The target is a bacterial transferase.

Target sequence: MAMQLSDLPFMGRFFTWIAGLPVGSFRSRRVLARIKTYISPKAQIGCPNLHLGPNCFIDDFVTIWGTDGSVILGKRVHLYRGTIIEAAQGGKVIIGENTHVQPGCNLNGYVSEVRIGRKVMVSAGCAFTPYQHNLDDLSQPMSDQPLISKGDIVVEDDVWLGMGVKVMDGVRIGRAAVVGANAVVTKDIPPYSIAVGVPARVIGKRGATQ

Starting binder sequence: SIRDTVKELLKDDDEVTEDDIAFLTALAKFAKKADGITGDLTPEELKDLMIKFYEENAGSTFVDTD

Backbone model:
């Protein structure tokens, strides 16, 4: 016989579904993160200079590691499964409000800054290296030389980086630009531009056609 | 209403969907009933109740941040 309605919804069905979402599911955790920051117990947080804004979502196997560098996440930043953020040698990683960093990204804030603006979509597998090894000094192995940098990486607001995009030191990607999957960005991308390829080249502008 | 209070909690979140509001509203209703709460709650009280109830039933842990 069916249980009474008052008993059934509270004991058995609550653990299954509320409003179409399984309680305890990945998706329901993302919804709860809208009212209070979620950090997965499987994430590895070891950054002394970490600041998290309100209502962030930090997924399973995310790593946020640092020594003397800083990591600053704005409000409602989402870091998805397996993303690695490092901040060392005085470097920084700064991510603006409502930016989503899809699975498996690598943000290496060494020496210089990786700054990602607001409402940026960083697709899976993107990487950011705001530094280089010295290529001009032949007197010792590159690994024995200090890291150098052409400058910060800056990704402005409303940018969409396709899956697997790589962004090199000193690059600014202008507001509302789109970078095609697997592109390697070695030079600035103007605002509202569409860029693709290795190395990335501008092939058009958003809103340029009917 | 509970829905209105949930909407107040999310007023500055321009990415929230109607499905998100519906889920949180339903969660809040279940949480109030489970704890025998019949009166109105402030947005902050309702938030704390929803988080507590979810953690107890899903095993997840949420944290305070600035």
């Amino acid at each position: 016989m069916a249980m009474q309605l008052s008993d059934l919804p509270f004991m058995g069905r609550f653990f299954t579904w509320i409003a179409g979402l399984p309680v305890g599911s990945f998706r329901s955790r993302r919804v709860l993160a809208r009212i209070k920051t979620y950090i997965s117990p499987k994430a590895q947080i070891g950054c002394p200079n970490l600041h998290l804004g309100p209502n962030c979502f930090i997924d399973d196997f995310v790593t946020i590691w640092g020594t003397d560098g800083s990591v600053i996440l704005g409000k409602r930043v989402h870091l998805y499964r397996g993303t690695i953020i490092e901040a060392a040698q005085g470097g920084k990683v700064i991510i603006g409000e409502n930016t989503h960093v899809q699975p498996g990204c690598n943000l290496n804030g060494y020496v210089s800054e990786v700054r990602i603006g607001r409402k940026v979509m960083v697709s899976a597998g993107c990487a950011f290296t705001p530094y280089q090894h010295n290529l001009d000094d032949l007197s010792q192995p590159m690994s024995d030389q200090p890291l150098i940098s052409k400058g910060d990486i800056v990704v402005e607001d409303d940018v969409w980086l396709g899956m697997g995009v790589k962004v090199m030191d000193g690059v600014r990607i202008g507001r509302a630009a789109v970078v095609g999957a697997n592109a390697v960005v070695t030079k600035d991308i103007p605002p509202y531009s569409i860029a693709v390829g290795v190395p990335a080249r501008v092939i058009g502008k958003r809103g340029a056609t009917q | 209403s509970i829905r209105d209070t949930v909407k107040e909690l999310l007023k500055d979140d321009d990415e929230v969907t109607e499905d998100d509001i519906a889920f949180l509203t339903a969660l809040a209703k279940f949480a109030k009933k489970a704890d025998g709460i019949t009166g109105d709650l402030t947005p902050e009280e309702l938030k704390d109740l929803m988080i507590k109830f979810y953690e107890e039933n899903a095993g997840s842990t949420f944290v305070d941040t600035d």

All structures and effects described here came from computation, and none was measured in an experiment.

The first variant changed the binder's Val16 to Ala and Ser60 to Leu, and predicted binding improved. Ala16 gave up most of valine's contact with target Arg34, while Leu60, in a loop, settled against target Arg29 and Tyr38, which serine had only grazed. That added nonpolar contact may explain the gain, though the mutations were not tested separately. This became the reference.

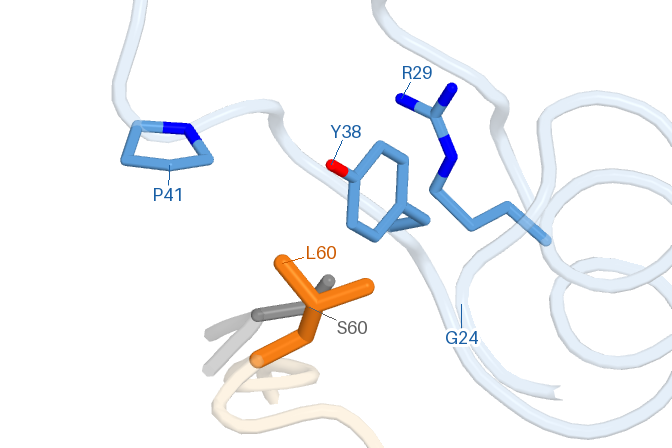
Ser60 to Leu near target Arg29 and Tyr38, with the old side chain gray, the new one orange and target residues blue. Each close-up shows one of several predicted models, with close polar atoms joined by dashes; the text follows the consensus of the predictions, so the two can differ.

Combining Asp14 to Thr, Met50 to Tyr, Glu56 to Asp and Phe62 to Glu sharply reduced predicted binding. The binder could no longer be placed reliably. In the reference, Asp14 formed a salt bridge with target Lys119, Met50 touched target Ile35, and Phe62 lay against target Leu32 and Lys36 through Tyr38. Putting a charge in that ring's place was one plausible cause.

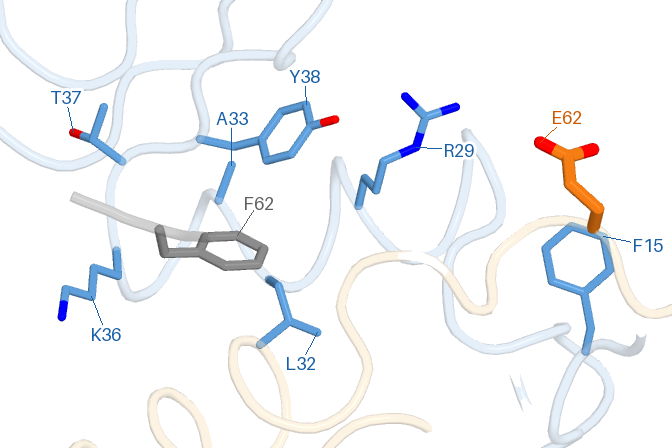
Phe62 to Glu, overlaid on the earlier design's pose, beside target Leu32, Lys36 and Tyr38.

With Asp13 to Ser and Lys33 to Tyr, predicted affinity was much lower. Tyr33 reached target Leu5, but the short, neutral serine could not maintain Asp13's salt bridges to target Arg34 and Arg76. Binder Met50 also lost contact with target Ile35.

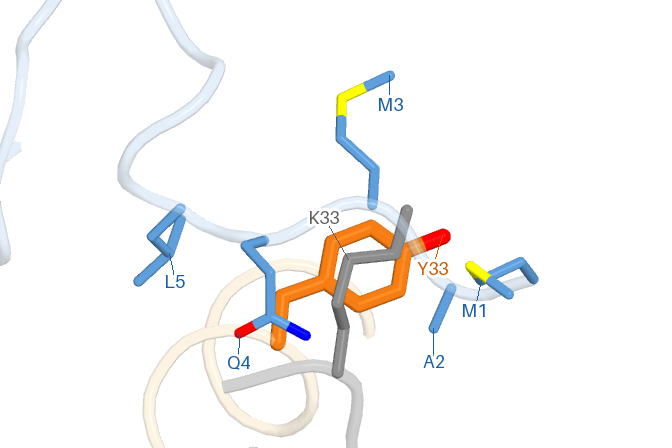
Lys33 to Tyr beside target Met3 and Leu5.

Lys33 to Met with Leu60 to Glu was expected to hurt binding. Met33 found target Met11, and Glu60 kept leucine's neighbors while adding a salt bridge to target Arg29. However, binder Tyr54 lost its hydrogen bond to that arginine's backbone, so the new charge pair may have come at the expense of the surrounding fit.

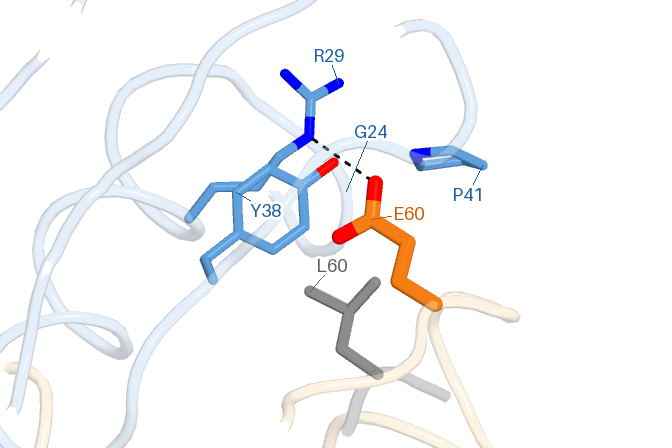
Leu60 to Glu beside target Arg29 and Tyr38.

Predicted binding was essentially unchanged by Leu9 to Ile and Thr65 to Val. Ile9 made firmer contact with target Ile35. Valine, shaped like threonine but lacking its hydroxyl, lost hydrogen bonds to target Thr37 and the Gly53 backbone while gaining contact with target Pro54. Gains and losses may have balanced, and the reference stayed.

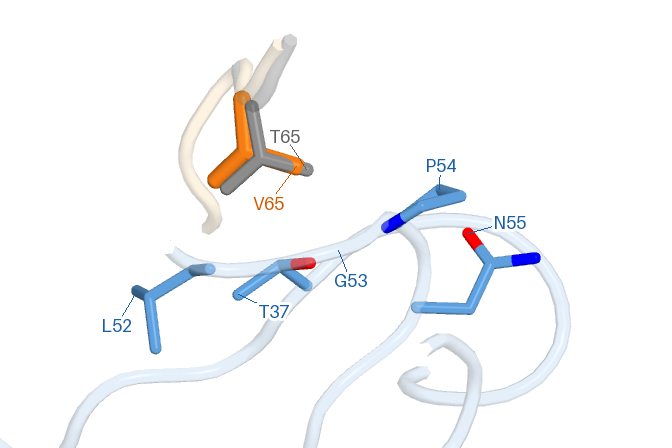
Thr65 to Val near target Thr37, Leu52, Gly53 and Pro54.

Lys47 to Arg and Phe62 to Trp were expected to hurt considerably. Arg47 still touched target Ile35 but lost the hydrogen bond to its backbone. Trp62 hydrogen-bonded to the backbone of target Lys36 and Thr37, yet neighboring binder Val63 lost its own backbone bond to Thr37. The larger ring probably disturbed this strand-like pairing.

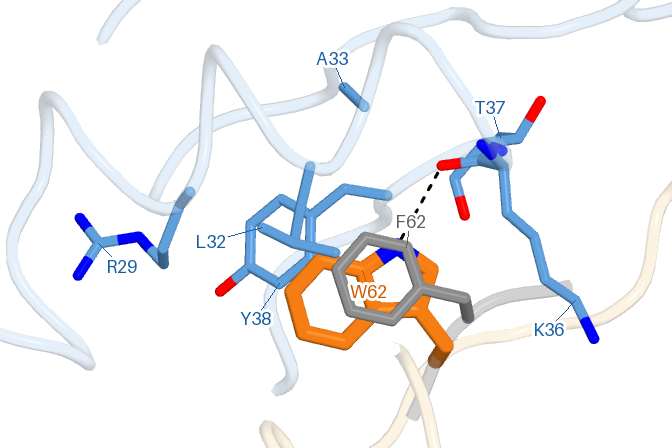
Phe62 to Trp among target Leu32, Lys36, Thr37 and Tyr38.

The next variant carried Glu15 to Asp, Ala16 to Val, Tyr54 to Phe and Ala58 to Gly, and its predicted affinity was far lower. No dependable binding arrangement emerged. Glu15 had hydrogen-bonded to target His100, and Tyr54 to target Ser28 and the backbone of Gly24 and Arg29. Aspartate has less reach, phenylalanine lacks a hydroxyl and glycine can loosen a helix, so several mutations could have contributed.

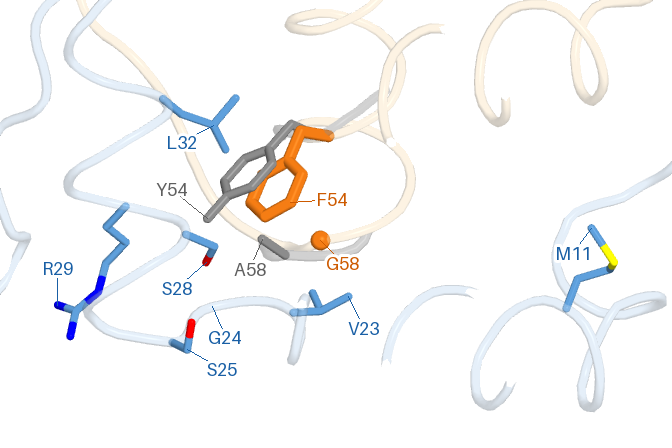
Tyr54 to Phe and Ala58 to Gly near target Val23, Gly24, Ser28 and Arg29.

Pairing Asp13 to Ser with Lys47 to Arg reduced predicted binding. Arg47 preserved lysine's contacts this time, whereas Ser13 again lost the salt bridges to target Arg34 and Arg76. Binder Glu15 picked up a bridge to Arg34, apparently too little to compensate.

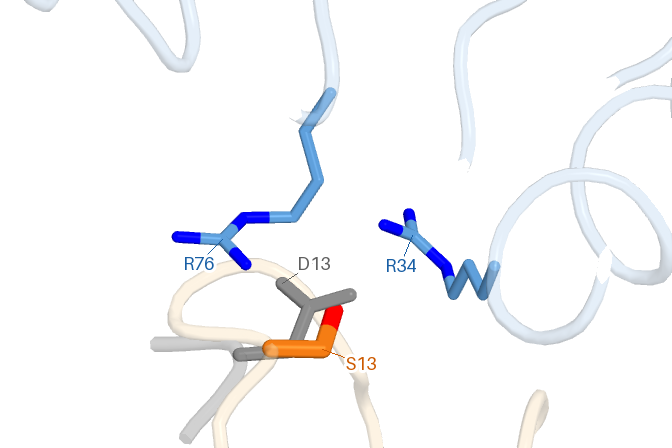
Asp13 to Ser facing target Arg34 and Arg76.

Predicted affinity was also lower with Lys33 to Met and Tyr54 to Thr. Met33 only brushed the target's N-terminus. Thr54, in the third helix, still touched target Val23 and Leu32 but made none of tyrosine's hydrogen bonds, and binder Phe23 lost some packing too. Threonine was probably too short to fill the site.

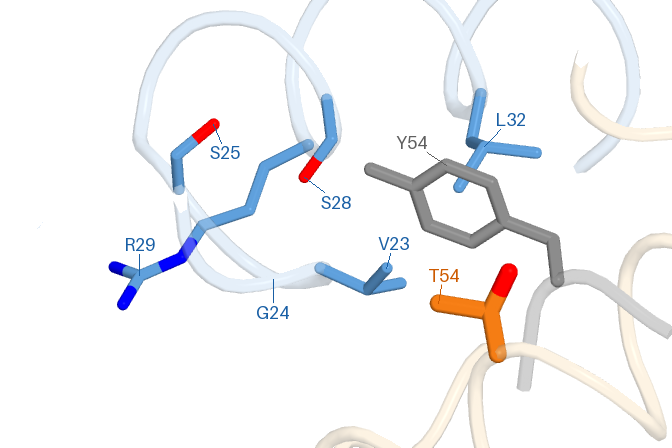
Tyr54 to Thr near target Val23, Gly24, Ser28 and Leu32.

Lys47 to Arg together with Asn57 to Leu improved predicted binding. Arg47 kept its hold on target Ile35, although it approached the like-charged target Lys36. Asn57 had made only glancing contacts, whereas leucine nestled against target Leu8 and Val23. A nonpolar side chain suits those neighbors, making Leu57 the likelier contributor. Both mutations entered the reference.

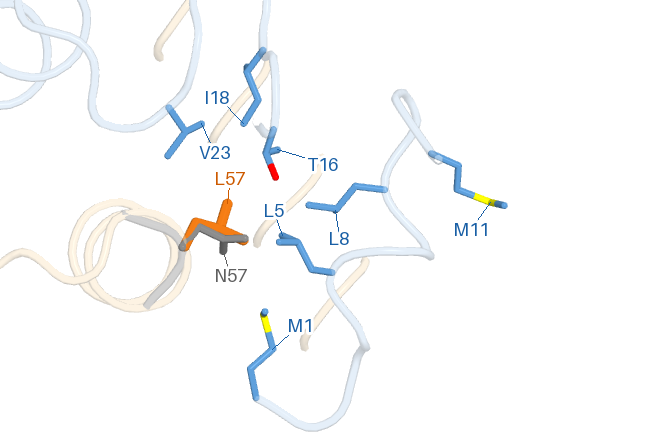
Asn57 to Leu near target Leu8, Thr16 and Val23.

A variant with Ala22 to Asn, Ala58 to Ser, Thr61 to Lys and Asp66 to Asn had higher predicted affinity. Asn22 only skimmed target Ala19, Ser58 target Val23 and Gly24, and Lys61 target Tyr38 and Ile39, much as before. Asn66 made no lasting contact. The contacts did not explain the gain, but all four mutations were carried into the new reference.

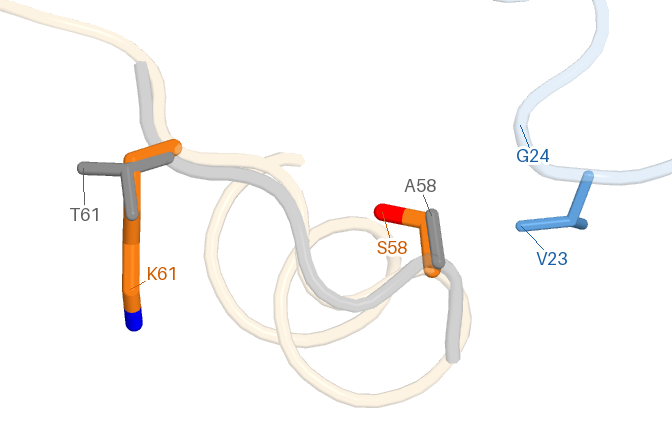
Ala58 to Ser and Thr61 to Lys, with target Val23 and Gly24.

Phe30 to Glu and Phe53 to Tyr left predicted binding about the same. Glu30 abandoned the ring's contacts with target Met3 and Ile18, and Tyr53 moved off target Leu5. These hydrophobic contacts apparently contributed little, and the reference was retained.

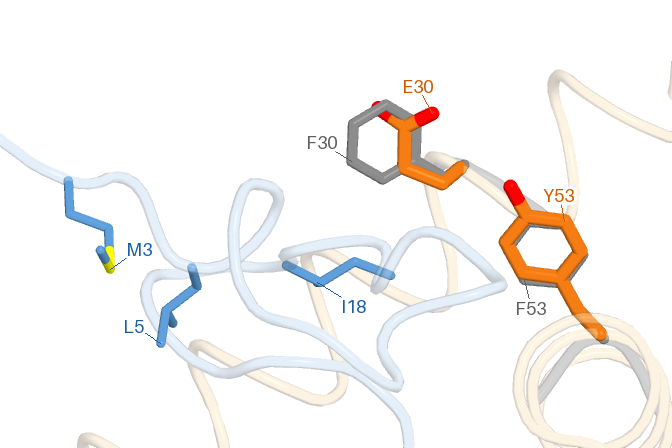
Phe30 to Glu and Phe53 to Tyr near target Met3, Leu5 and Ile18.

Changing Phe30 to Gln, Leu60 to Asp, Lys61 to Trp and Val63 to Pro greatly reduced predicted binding. Gln30 still touched target Ile18, Asp60 formed a salt bridge with target Arg29, and Trp61 remained peripheral. Proline has no backbone NH to donate, and position 63 lost its backbone hydrogen bond to target Thr37. As in the Trp62 variant, that loss plausibly unsettled the loop.

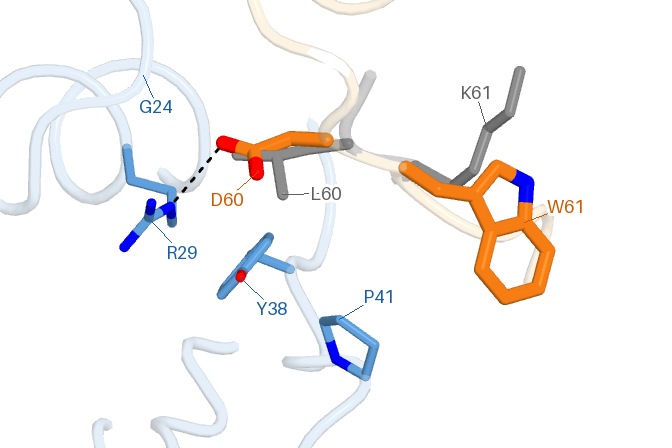
Leu60 to Asp and Lys61 to Trp near target Arg29 and Tyr38.

Arg47 to Val with Phe53 to Tyr was expected to hurt. Val47 still touched target Ile35, while Tyr53 had no stable partner. Since Tyr53 had been tolerated alongside Glu30, suspicion fell on the short, branched valine, which is less suited to a helix, though the contacts left the cause unclear.

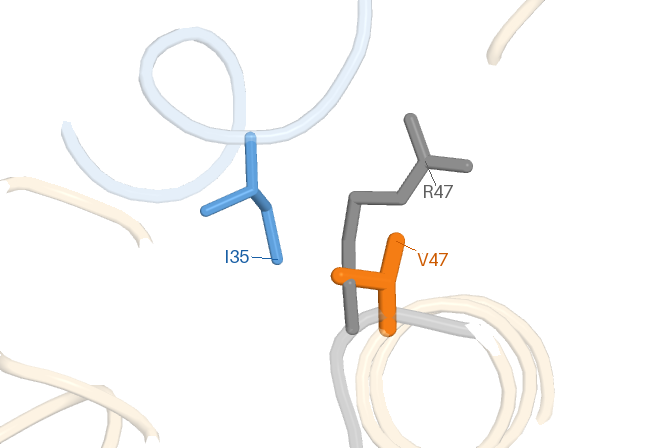
Arg47 to Val beside target Ile35.

Leu24 to His and Thr65 to Ile gave a much lower predicted affinity. His24, in the second helix, kept leucine's target neighbors Val31, Leu32 and Ile35 and hydrogen-bonded to the Val31 backbone, but burying a polar ring there was probably costly. Ile65 lost the hydrogen bond to target Gly53, as the tolerated Val65 had, although its extra bulk may also have mattered.

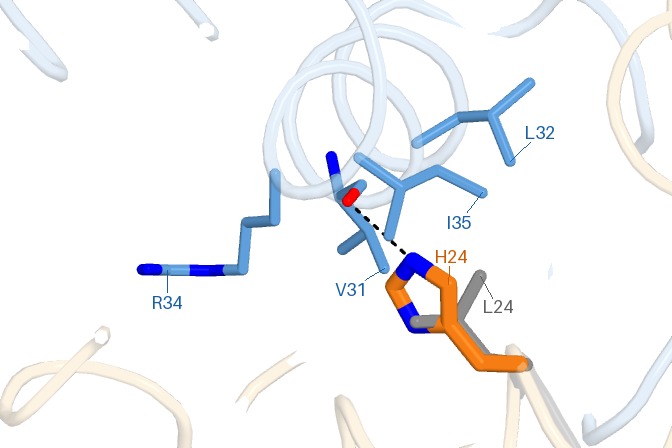
Leu24 to His against target Val31, Leu32 and Ile35.

For Asp13 to Glu and Glu15 to Trp, predicted binding was strongly reduced. Glu13 formed salt bridges with both target Arg34 and Arg76, while Trp15 rested against target His100 without glutamate's hydrogen bond. A bulky, uncharged ring may have suited this polar, positive region poorly, though lengthening residue 13 could also have strained the loop.

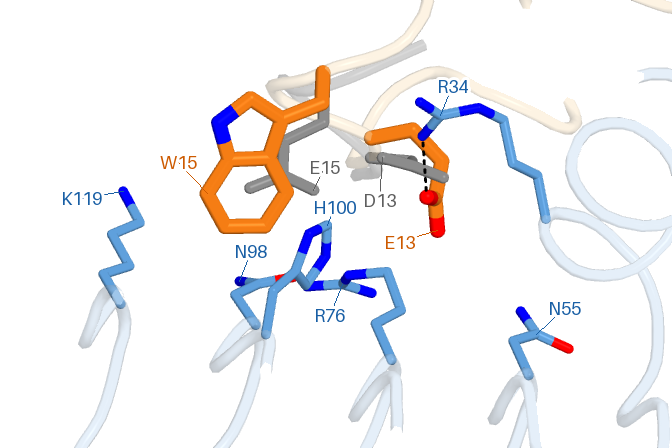
Asp13 to Glu and Glu15 to Trp near target Arg34, Arg76 and His100.

Ala26 to Val and Lys33 to Thr made no appreciable difference to predicted binding. Val26 sat more snugly against target Ile18 and Ala19, and Thr33, like the lysine, had no consistent partner. Extra packing at this edge seemed to add little, so the reference stood.

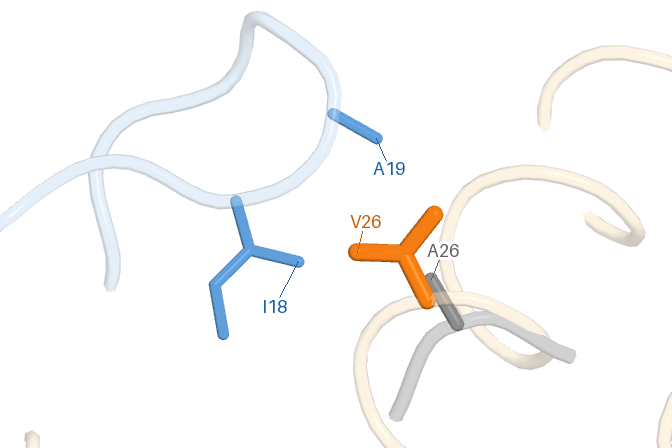
Ala26 to Val beside target Ile18 and Ala19.

The best design overall combined Val16 to Ala, Ala22 to Asn, Lys47 to Arg, Asn57 to Leu, Ala58 to Ser, Ser60 to Leu, Thr61 to Lys and Asp66 to Asn. Its interface was modelled with confidence, and its predicted binding was greatly improved over the start.

Final binder sequence: SIRDTVKELLKDDDEATEDDINFLTALAKFAKKADGITGDLTPEELRDLMIKFYEELSGLKFVDTN

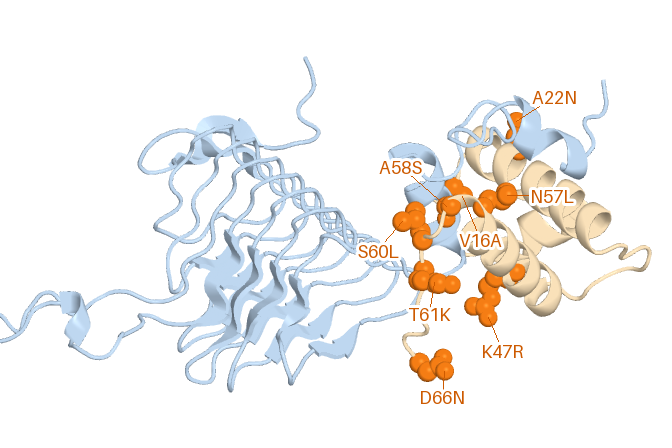
The final complex, with the target pale blue, the binder pale orange and side chains that differ from the start as orange spheres.

For this target, the predictions favor a nonpolar core, with binder Phe23, Leu24, Leu27, Met50 and Ile51 covering target Val31, Leu32 and Ile35. Beside it, they favor tyrosine at binder position 54, for both packing and hydrogen bonds, and leucine at 57 and 60, against target Val23 and Tyr38 respectively. The binder's acidic loop, particularly Asp13 through Glu15, complements target Arg34, Arg76, His100 and Lys119, while Phe62 and Val63 support backbone pairing with target Thr37.

Because mutations always came in groups, the cautions are inferences. The predictions argue against polar residues at binder position 24, serine at 13, tryptophan at 15, acids at 60, and anything at 62 or 63 that disrupts the backbone pairing. A new salt bridge or hydrogen bond was not enough when existing contacts were lost or the surrounding chemistry was a poor match.